Mutations in a nanobody designed against the toxin RelE

An isoleucine on a strand of the target offered a binder two things at once: a hydrophobic side chain to lean on and a backbone open to hydrogen bonding. It lay among helix and loop residues on the addiction module toxin RelE from the Parcubacteria group, and the binder was a 123-residue nanobody (VHH). All structures and binding effects described here were computed, and none was measured.

Target sequence, possibly a single domain of the protein: MPTLEKLLFKFNKEDRKILEYLISRIASPNWQSLNIKKLKGYQDIFRLRKGKIRIIFIKIGKNIRIINIERRKENTYNL

Starting nanobody: QVQLVESGGGLVQAGGSLRLSCAASGSIVRIQRAGWYRQAPGKERELVAAISSSGSTNYADSVKGRFTISRDNAKNTVYLQMNSLKPEDTAVYYCNFSVYTVDGNTLEPRDYWGKGTPVTVSS

Predicted structure:
């Protein structure tokens, strides 16, 4: 599993600030106003969506494990 | 490793002011909630002021209108501005941070306490 630093390395400074905020929100006890969905067929795996950003993570008790961070390409439509 | 460093305490006359600071040092840390507590000799530690990640504040009734908690996320620092100090404010003041740290790809919530900074308010 890549470290959080390795997952963030591919993003520019502006995107890293947005991601740091979202990750802090995922780590907090209150997910209100966040677009988070539990993935079917997986225990404790969640996806946060914000604009073109996707964060895949596992929640085990209070601990959060960041699995992947993706940004949709500018010219790609959500099919 | 994360350490909390408190400063700004000391001896002050009644009616005076002090500004306490509490800075987190060490690993990458995001403050989710911070608070100031105090403990006078022979008494239990009590909450003085707290500030949430959204910036909402909460104060003990005995300090409302006199004390103000604030935070600087860029510096991982929390402040307590103490005005109109009274002798009953005499105590050791402790800061508490609820934070998260990163271990590999795991976010770990943690609570940290400062060593305390003494405040003495004389008549």
């Amino acid at each position: 599993m890549p470290t959080l630093e390795k997952l963030l390395f591919k993003f520019n400074k502006e995107d890293r600030k947005i991601l740091e905020y979202l990750i802090s929100r995922i780590a907090s006890p209150n997910w209100q106003s966040l677009n988070i969905k539990k993935l079917k067929g997986y225990q404790d795996i969640f996806r946060l969506r914000k604009g073109k950003i996707r964060i895949i993570f596992i929640k085990i008790g209070k601990n959060i494990r960041i699995i992947n961070i993706e940004r949709r390409k500018e010219n790609t439509y959500n099919l | 490793q994360v350490q909390l460093v408190e400063s700004g305490g000391g001896l002050v006359q009644a009616g005076g002011s002090l500004r306490l600071s509490c800075a987190a040092s060490g690993s990458i840390v995001r403050i989710q909630r911070a608070g100031w507590y105090r403990q006078a000799p022979g008494k239990e530690r009590e909450l003085v002021a707290a500030i949430s990640s959204s910036g909402s504040t909460n104060y003990a009734d005995s300090v409302k209108g006199r004390f103000t908690i604030s935070r600087d996320n860029a510096k991982n620092t929390v402040y307590l501005q103490m005005n109109s100090l009274k002798p009953e404010d005499t105590a050791v003041y402790y800061c508490n941070f609820s934070v998260y740290t990163v271990d590999g790809n795991t976010l770990e919530p943690r609570d940290y306490w400062g060593k305390g900074t003494p405040v003495t308010v004389s008549s």

Residues were numbered sequentially along each chain, without an antibody numbering scheme. The isoleucine was target I64, on the strand running from N63 to I66. Nearby target residues included T3 and L4 at the N-terminus, I23 and S24 in a helix, and A27, S28, P29 and K62 in loops. The starting nanobody reached this site mainly through its CDR3 loop, with Y100 against target I23, S24 and A27, V102 against L4, and N105 and L107 along the strand. Every mutation was made in the binder, on the best design so far, and was judged against that design.

Round 1 combined Q32L and A34M in CDR1. Binder Q32 had rested on target S28 and hydrogen-bonded to the backbone of A27, while A34 had no lasting contact with the target. Computed binding went up, and both mutations were kept. L32 only grazed target A27 and P29, and M34 made no persistent contact, but binder V29 now met I23 and bonded through its backbone to S24, and binder R30 lay against A27. CDR1 may have settled more favorably, although this round could not divide the credit between the mutations.

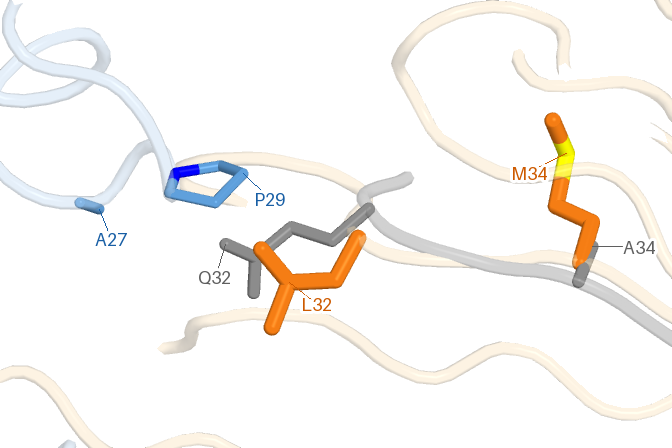
Q32L and A34M near target A27 and P29, with the old binder laid onto the new pose; old side chains are gray, new ones orange and target residues blue. Dashes in these pictures mark polar contacts in a single prediction; the text counts only contacts that most of the models share.

Round 2 paired N105Y with L107W in CDR3. Binder N105 had contacted target T3 and R65 and bonded to the I66 backbone through both its own backbone and its side chain. L107 had touched I23 and I64, pairing backbones with I64. Computed binding went down sharply. No reliable pose emerged, perhaps because two large rings could not fit along the strand, but neither mutation could be blamed individually.

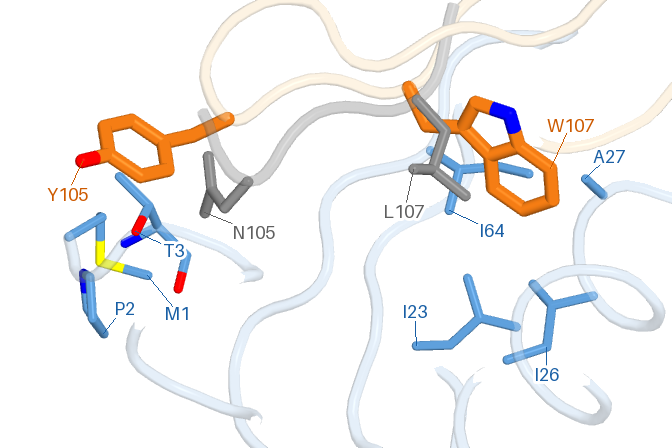
N105Y and L107W laid onto the earlier pose, near target T3, I23 and I64.

Round 3 introduced R30S in CDR1, where the arginine had hydrogen-bonded to target S24 and lain across A27 and S28. Computed binding went up, so S30 was carried forward. The serine sat against S24 and bonded to the A27 backbone. Binder L107 picked up a contact with target I66, while V29 gave up its bond to S24. A short polar side chain probably suited the end of this helix better than a long, flexible one.

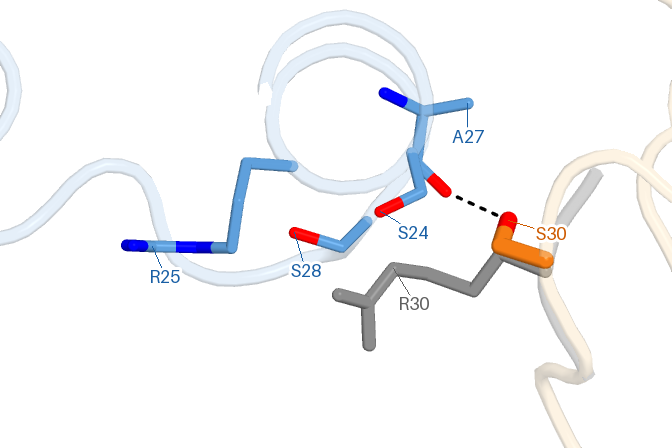
R30S beside target S24, A27 and S28.

In round 4, N105D replaced the asparagine that touched target M1, T3 and R65 and bonded to the I66 backbone. The result was a large drop in computed binding, with no dependable pose. Aspartate is nearly the same shape as asparagine, but its side chain cannot donate a hydrogen bond. That loss, or the cost of burying a charge, may have outweighed any attraction to target R65.

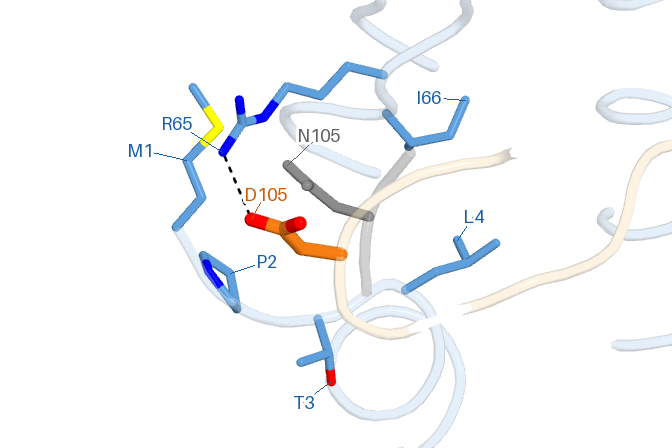
N105D among target M1, T3, R65 and I66.

Round 5 made Y100S and L107D together. By then binder Y100 lay against target A27, K62 and I64 and bonded to the K62 backbone, while L107 touched I23, I64 and I66. Computed binding went down steeply, and the binder could not be placed with confidence. Stripping two large side chains from a hydrophobic patch was a likely cause, though their separate effects were unresolved.

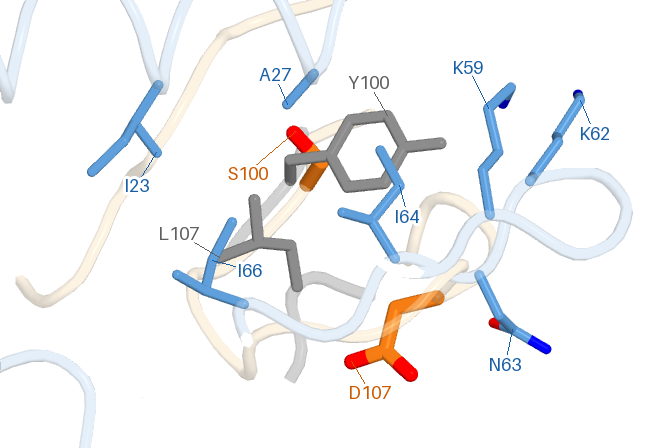
Y100S and L107D laid onto the earlier pose, near target I23, A27, K62, I64 and I66.

Round 6 tested L107V, shortening the leucine that lay among target I23, I64 and I66. Computed binding fell a long way, leaving no trustworthy pose. Hydrophobicity alone seemed insufficient here, since valine branches close to the backbone and may not have reached across the three isoleucines.

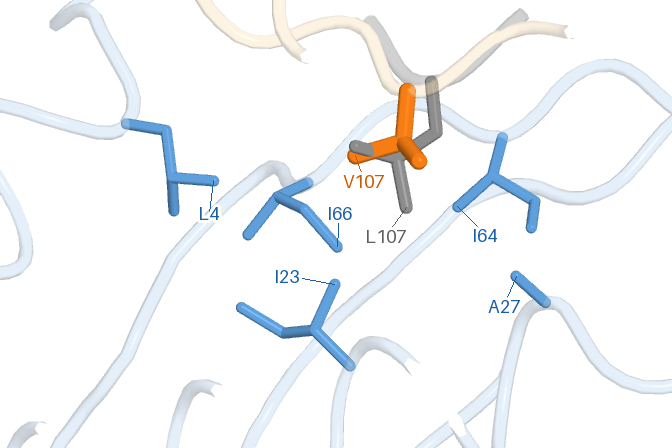
L107V facing target I23, I64 and I66.

Y100D, in round 7, exchanged the ring that touched target A27, K62 and I64 for a carboxylate. Computed binding went down by a wide margin, and the pose became uncertain. Although K62 is positively charged, the tyrosine had offered it packing and a bond to its backbone, which a short acid presumably could not replace.

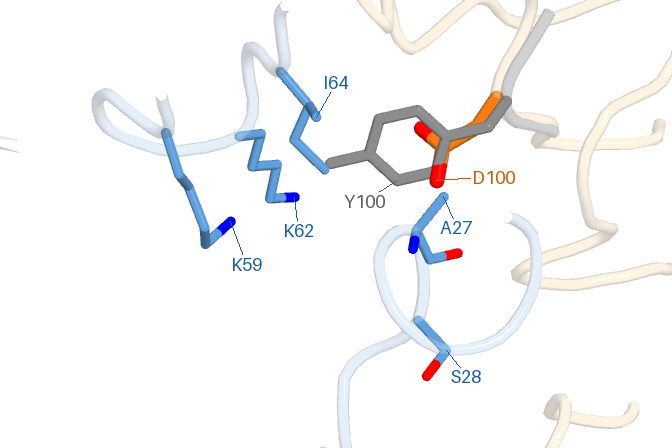
Y100D laid onto the earlier pose, near target A27, K62 and I64.

Round 8 applied L32Q, restoring the original glutamine where the leucine brushed target A27, S28 and P29. Computed binding went down, and L32 stayed. Q32 regained its bond to the A27 backbone, but binder S30 lost its own bond there and L107 lost contact with target I66. Because M34 was unchanged, the comparison showed that leucine was favored in this background, possibly because glutamine competed with S30 for A27.

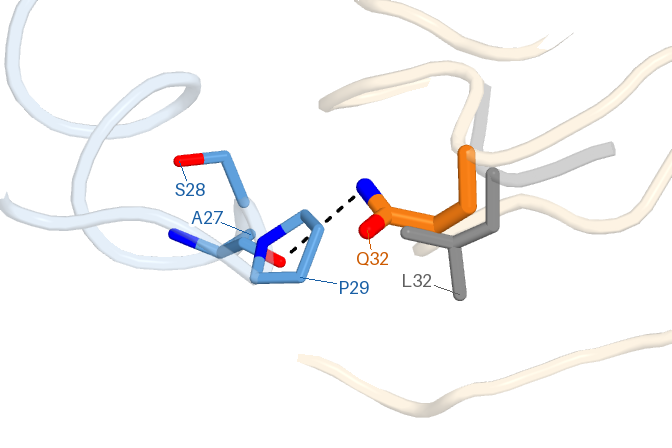
L32Q beside target A27, S28 and P29.

Round 9 introduced G104V in CDR3, at a glycine whose backbone bonded to that of target L4. A large fall in computed binding followed, with no credible pose. Valine, branched at its first side-chain carbon, may have resisted the backbone shape that this part of the loop needed.

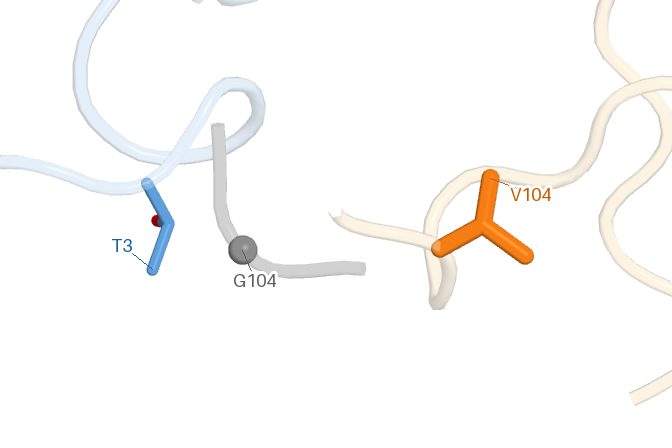
G104V laid onto the earlier pose, near target T3.

In round 10, Y100G removed the whole side chain lying against target A27, K62 and I64. Computed binding went down heavily, and no convincing placement was found. Glycine added no charge, so the missing ring, perhaps together with a looser loop, was the simplest explanation.

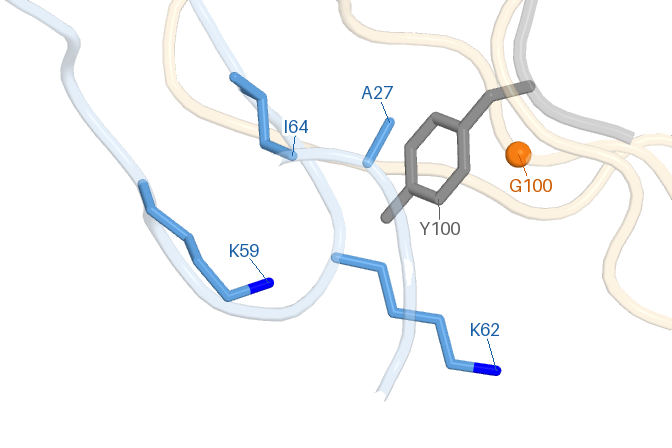
Y100G laid onto the earlier pose, near target A27, K62 and I64.

Round 11 tried L107W on its own, enlarging the residue that contacted target I23, I64 and I66. Computed binding dropped far below that of the best design so far, without a reliable pose. Tryptophan was thus damaging even with binder N105 intact. Together with the valine result, this suggested a space closely matched to leucine.

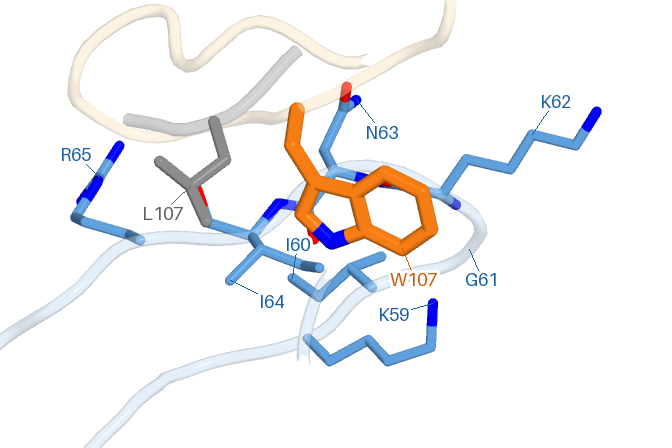
L107W laid onto the earlier pose, near target K62, N63, I64 and R65.

Round 12 put L107R at the same position, where the leucine also paired its backbone with target I64. Here computed binding went down greatly, and the model gave no firm pose. A long, charged side chain was probably a poor partner for isoleucines, which could not compensate it for lost water.

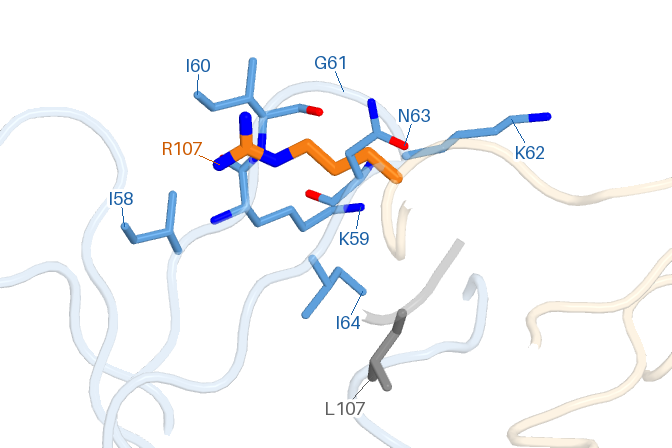
L107R laid onto the earlier pose, near target K62, N63 and I64.

Round 13 reversed a charge in CDR3 with E108R, at a glutamate that only skimmed target N63. Computed binding went up, and R108 joined the best design so far. The arginine touched N63 just as lightly, so the contacts did not explain the gain.

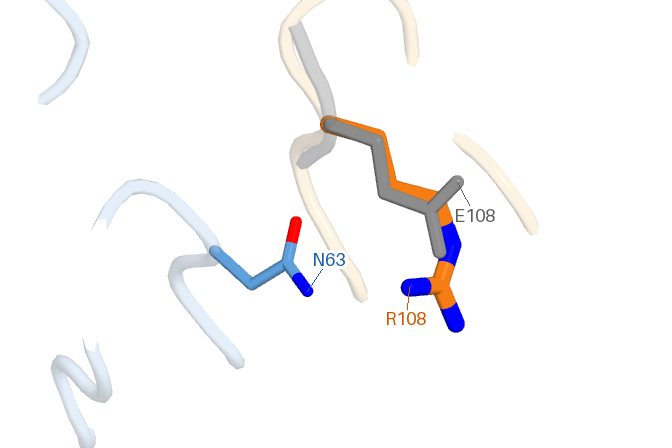
E108R next to target N63.

In round 14, Y100P replaced the tyrosine that met target A27, K62 and I64. Computed binding suffered a large decline, and the pose was unresolved. Proline's small ring probably could not cover the same surface, and it may also have constrained the loop.

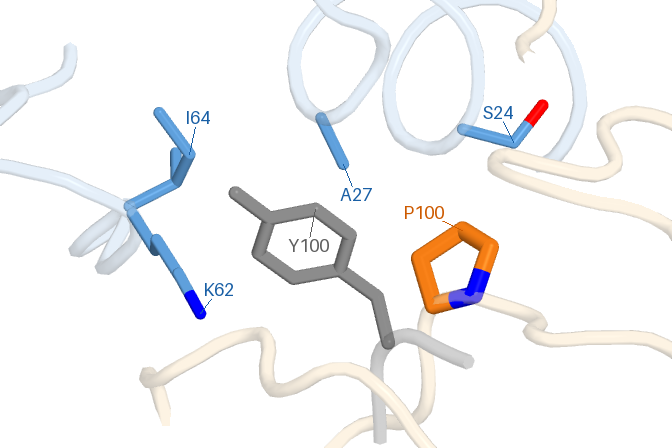
Y100P near target S24, A27, K62 and I64.

Round 15 turned to Y100T, retaining a hydroxyl where the tyrosine bonded to the target K62 backbone. Computed binding went down markedly. A pose was obtained, in which T100 touched only A27, having lost K62 and I64. Binder T106 gained a contact with target N63, but S30 lost its bond to A27. A hydroxyl apparently counted for little without the ring's reach and surface.

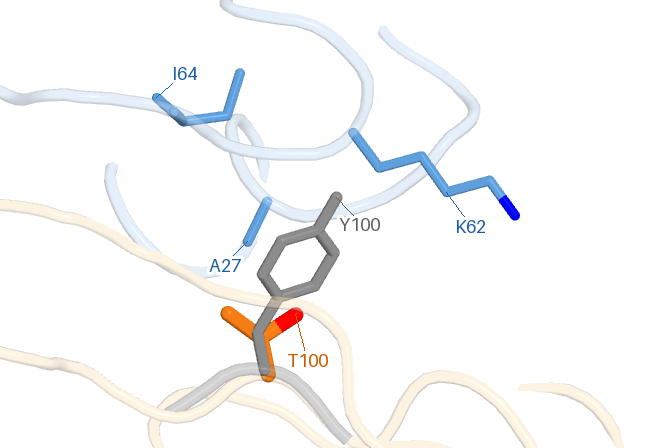
Y100T near target A27, K62 and I64.

Round 16 combined V29I in CDR1 with N105S in CDR3. Binder V29 had rested on target I23, and N105 had touched T3 and R65 while bonding to I66. The pair sent computed binding far down, with no dependable pose. Loss of the asparagine amide would fit the other results at position 105, but a contribution from V29I could not be excluded.

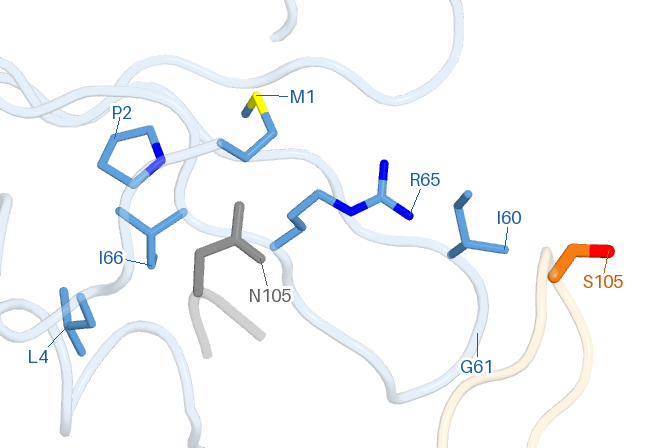
N105S laid onto the earlier pose, near target M1, L4, R65 and I66.

Round 17 repeated Y100D, now with binder R108 present and the tyrosine still against target A27, K62 and I64. Computed binding again went down sharply, and no pose could be trusted. The added arginine evidently did not make up for the ring.

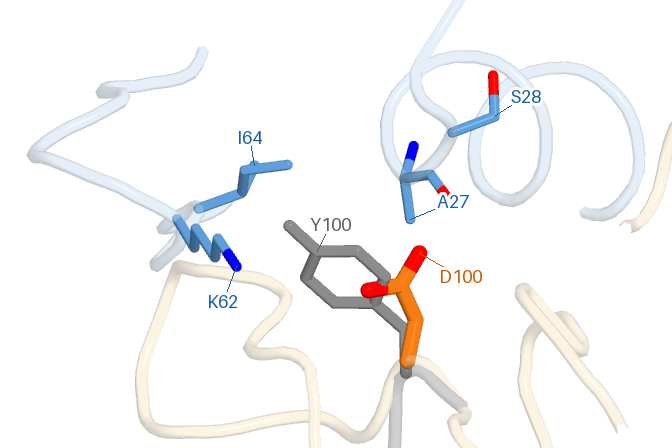
Y100D laid onto the earlier pose, near target A27, S28, K62 and I64.

Round 18 made G104N at the glycine that paired with the backbone of target L4. Computed binding was essentially unchanged, and the glycine was retained. N104 preserved the bond to L4 and added a contact with target T3. Asparagine adopts glycine-like backbone angles more readily than valine does, which may explain why it was tolerated.

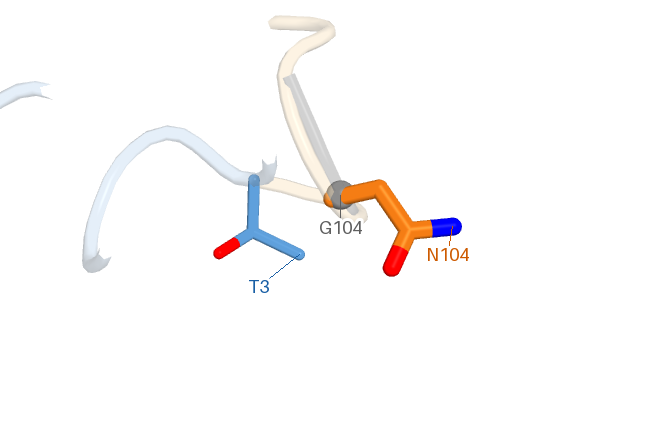
G104N next to target T3.

In round 19, P109Y replaced the CDR3 proline resting on target K62. Computed binding went down, and the mutation was discarded. Y109 still lay against K62, and binder L32 gained a contact with target S28, so lost contacts did not account for the decline. The proline may have helped hold the loop in shape.

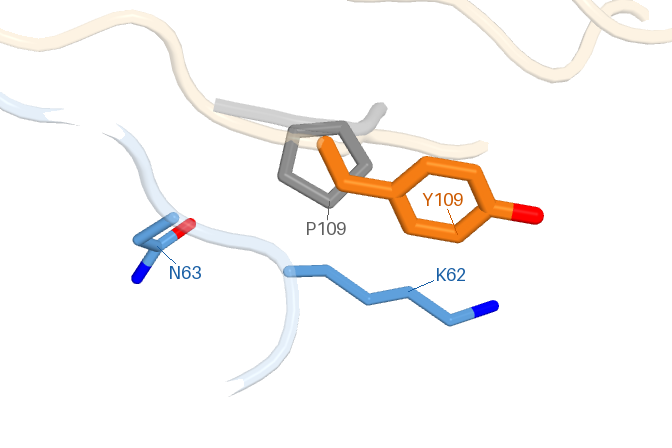
P109Y beside target K62 and N63.

The best design overall came from round 13 and carried R30S, Q32L, A34M and E108R. Its computed binding was far above that of the starting nanobody, although its predicted interface was only moderately confident.

Final nanobody: QVQLVESGGGLVQAGGSLRLSCAASGSIVSILRMGWYRQAPGKERELVAAISSSGSTNYADSVKGRFTISRDNAKNTVYLQMNSLKPEDTAVYYCNFSVYTVDGNTLRPRDYWGKGTPVTVSS

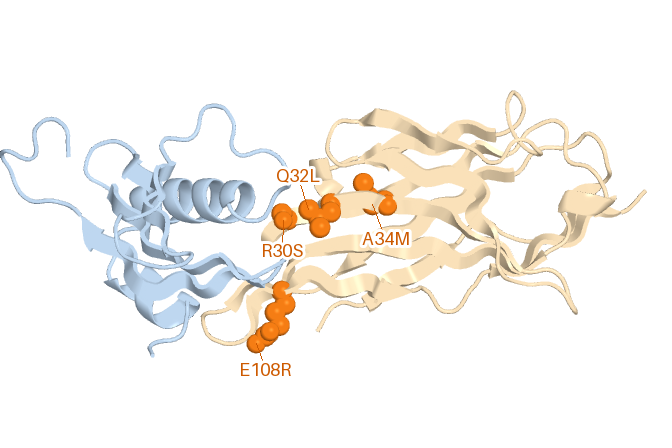
The whole final complex, with the target in pale blue, the binder in pale orange and side chains that differ from the start as orange spheres.

Taken together, the predictions favored a CDR3 that paired its backbone with the target, through binder positions 104, 105 and 107 to target L4, I66 and I64, respectively. They favored leucine at 107 to fit among target I23, I64 and I66, tyrosine at 100 to span A27, K62 and I64, and the neutral amide of asparagine at 105. Position 104 accepted glycine or asparagine, proline was preferred to tyrosine at 109, and arginine was preferred to glutamate at 108 for reasons that remained unclear. In CDR1, a small polar serine at 30 and leucine at 32 were favored beside target S24 and A27. Binder V29 and V102 supplied hydrophobic contacts with target I23 and L4, but neither they nor M34 were tested alone. The changes to avoid, according to the predictions, were small or acidic residues at 100, aspartate at 105, valine at 104, and shorter, bulkier or charged replacements at 107.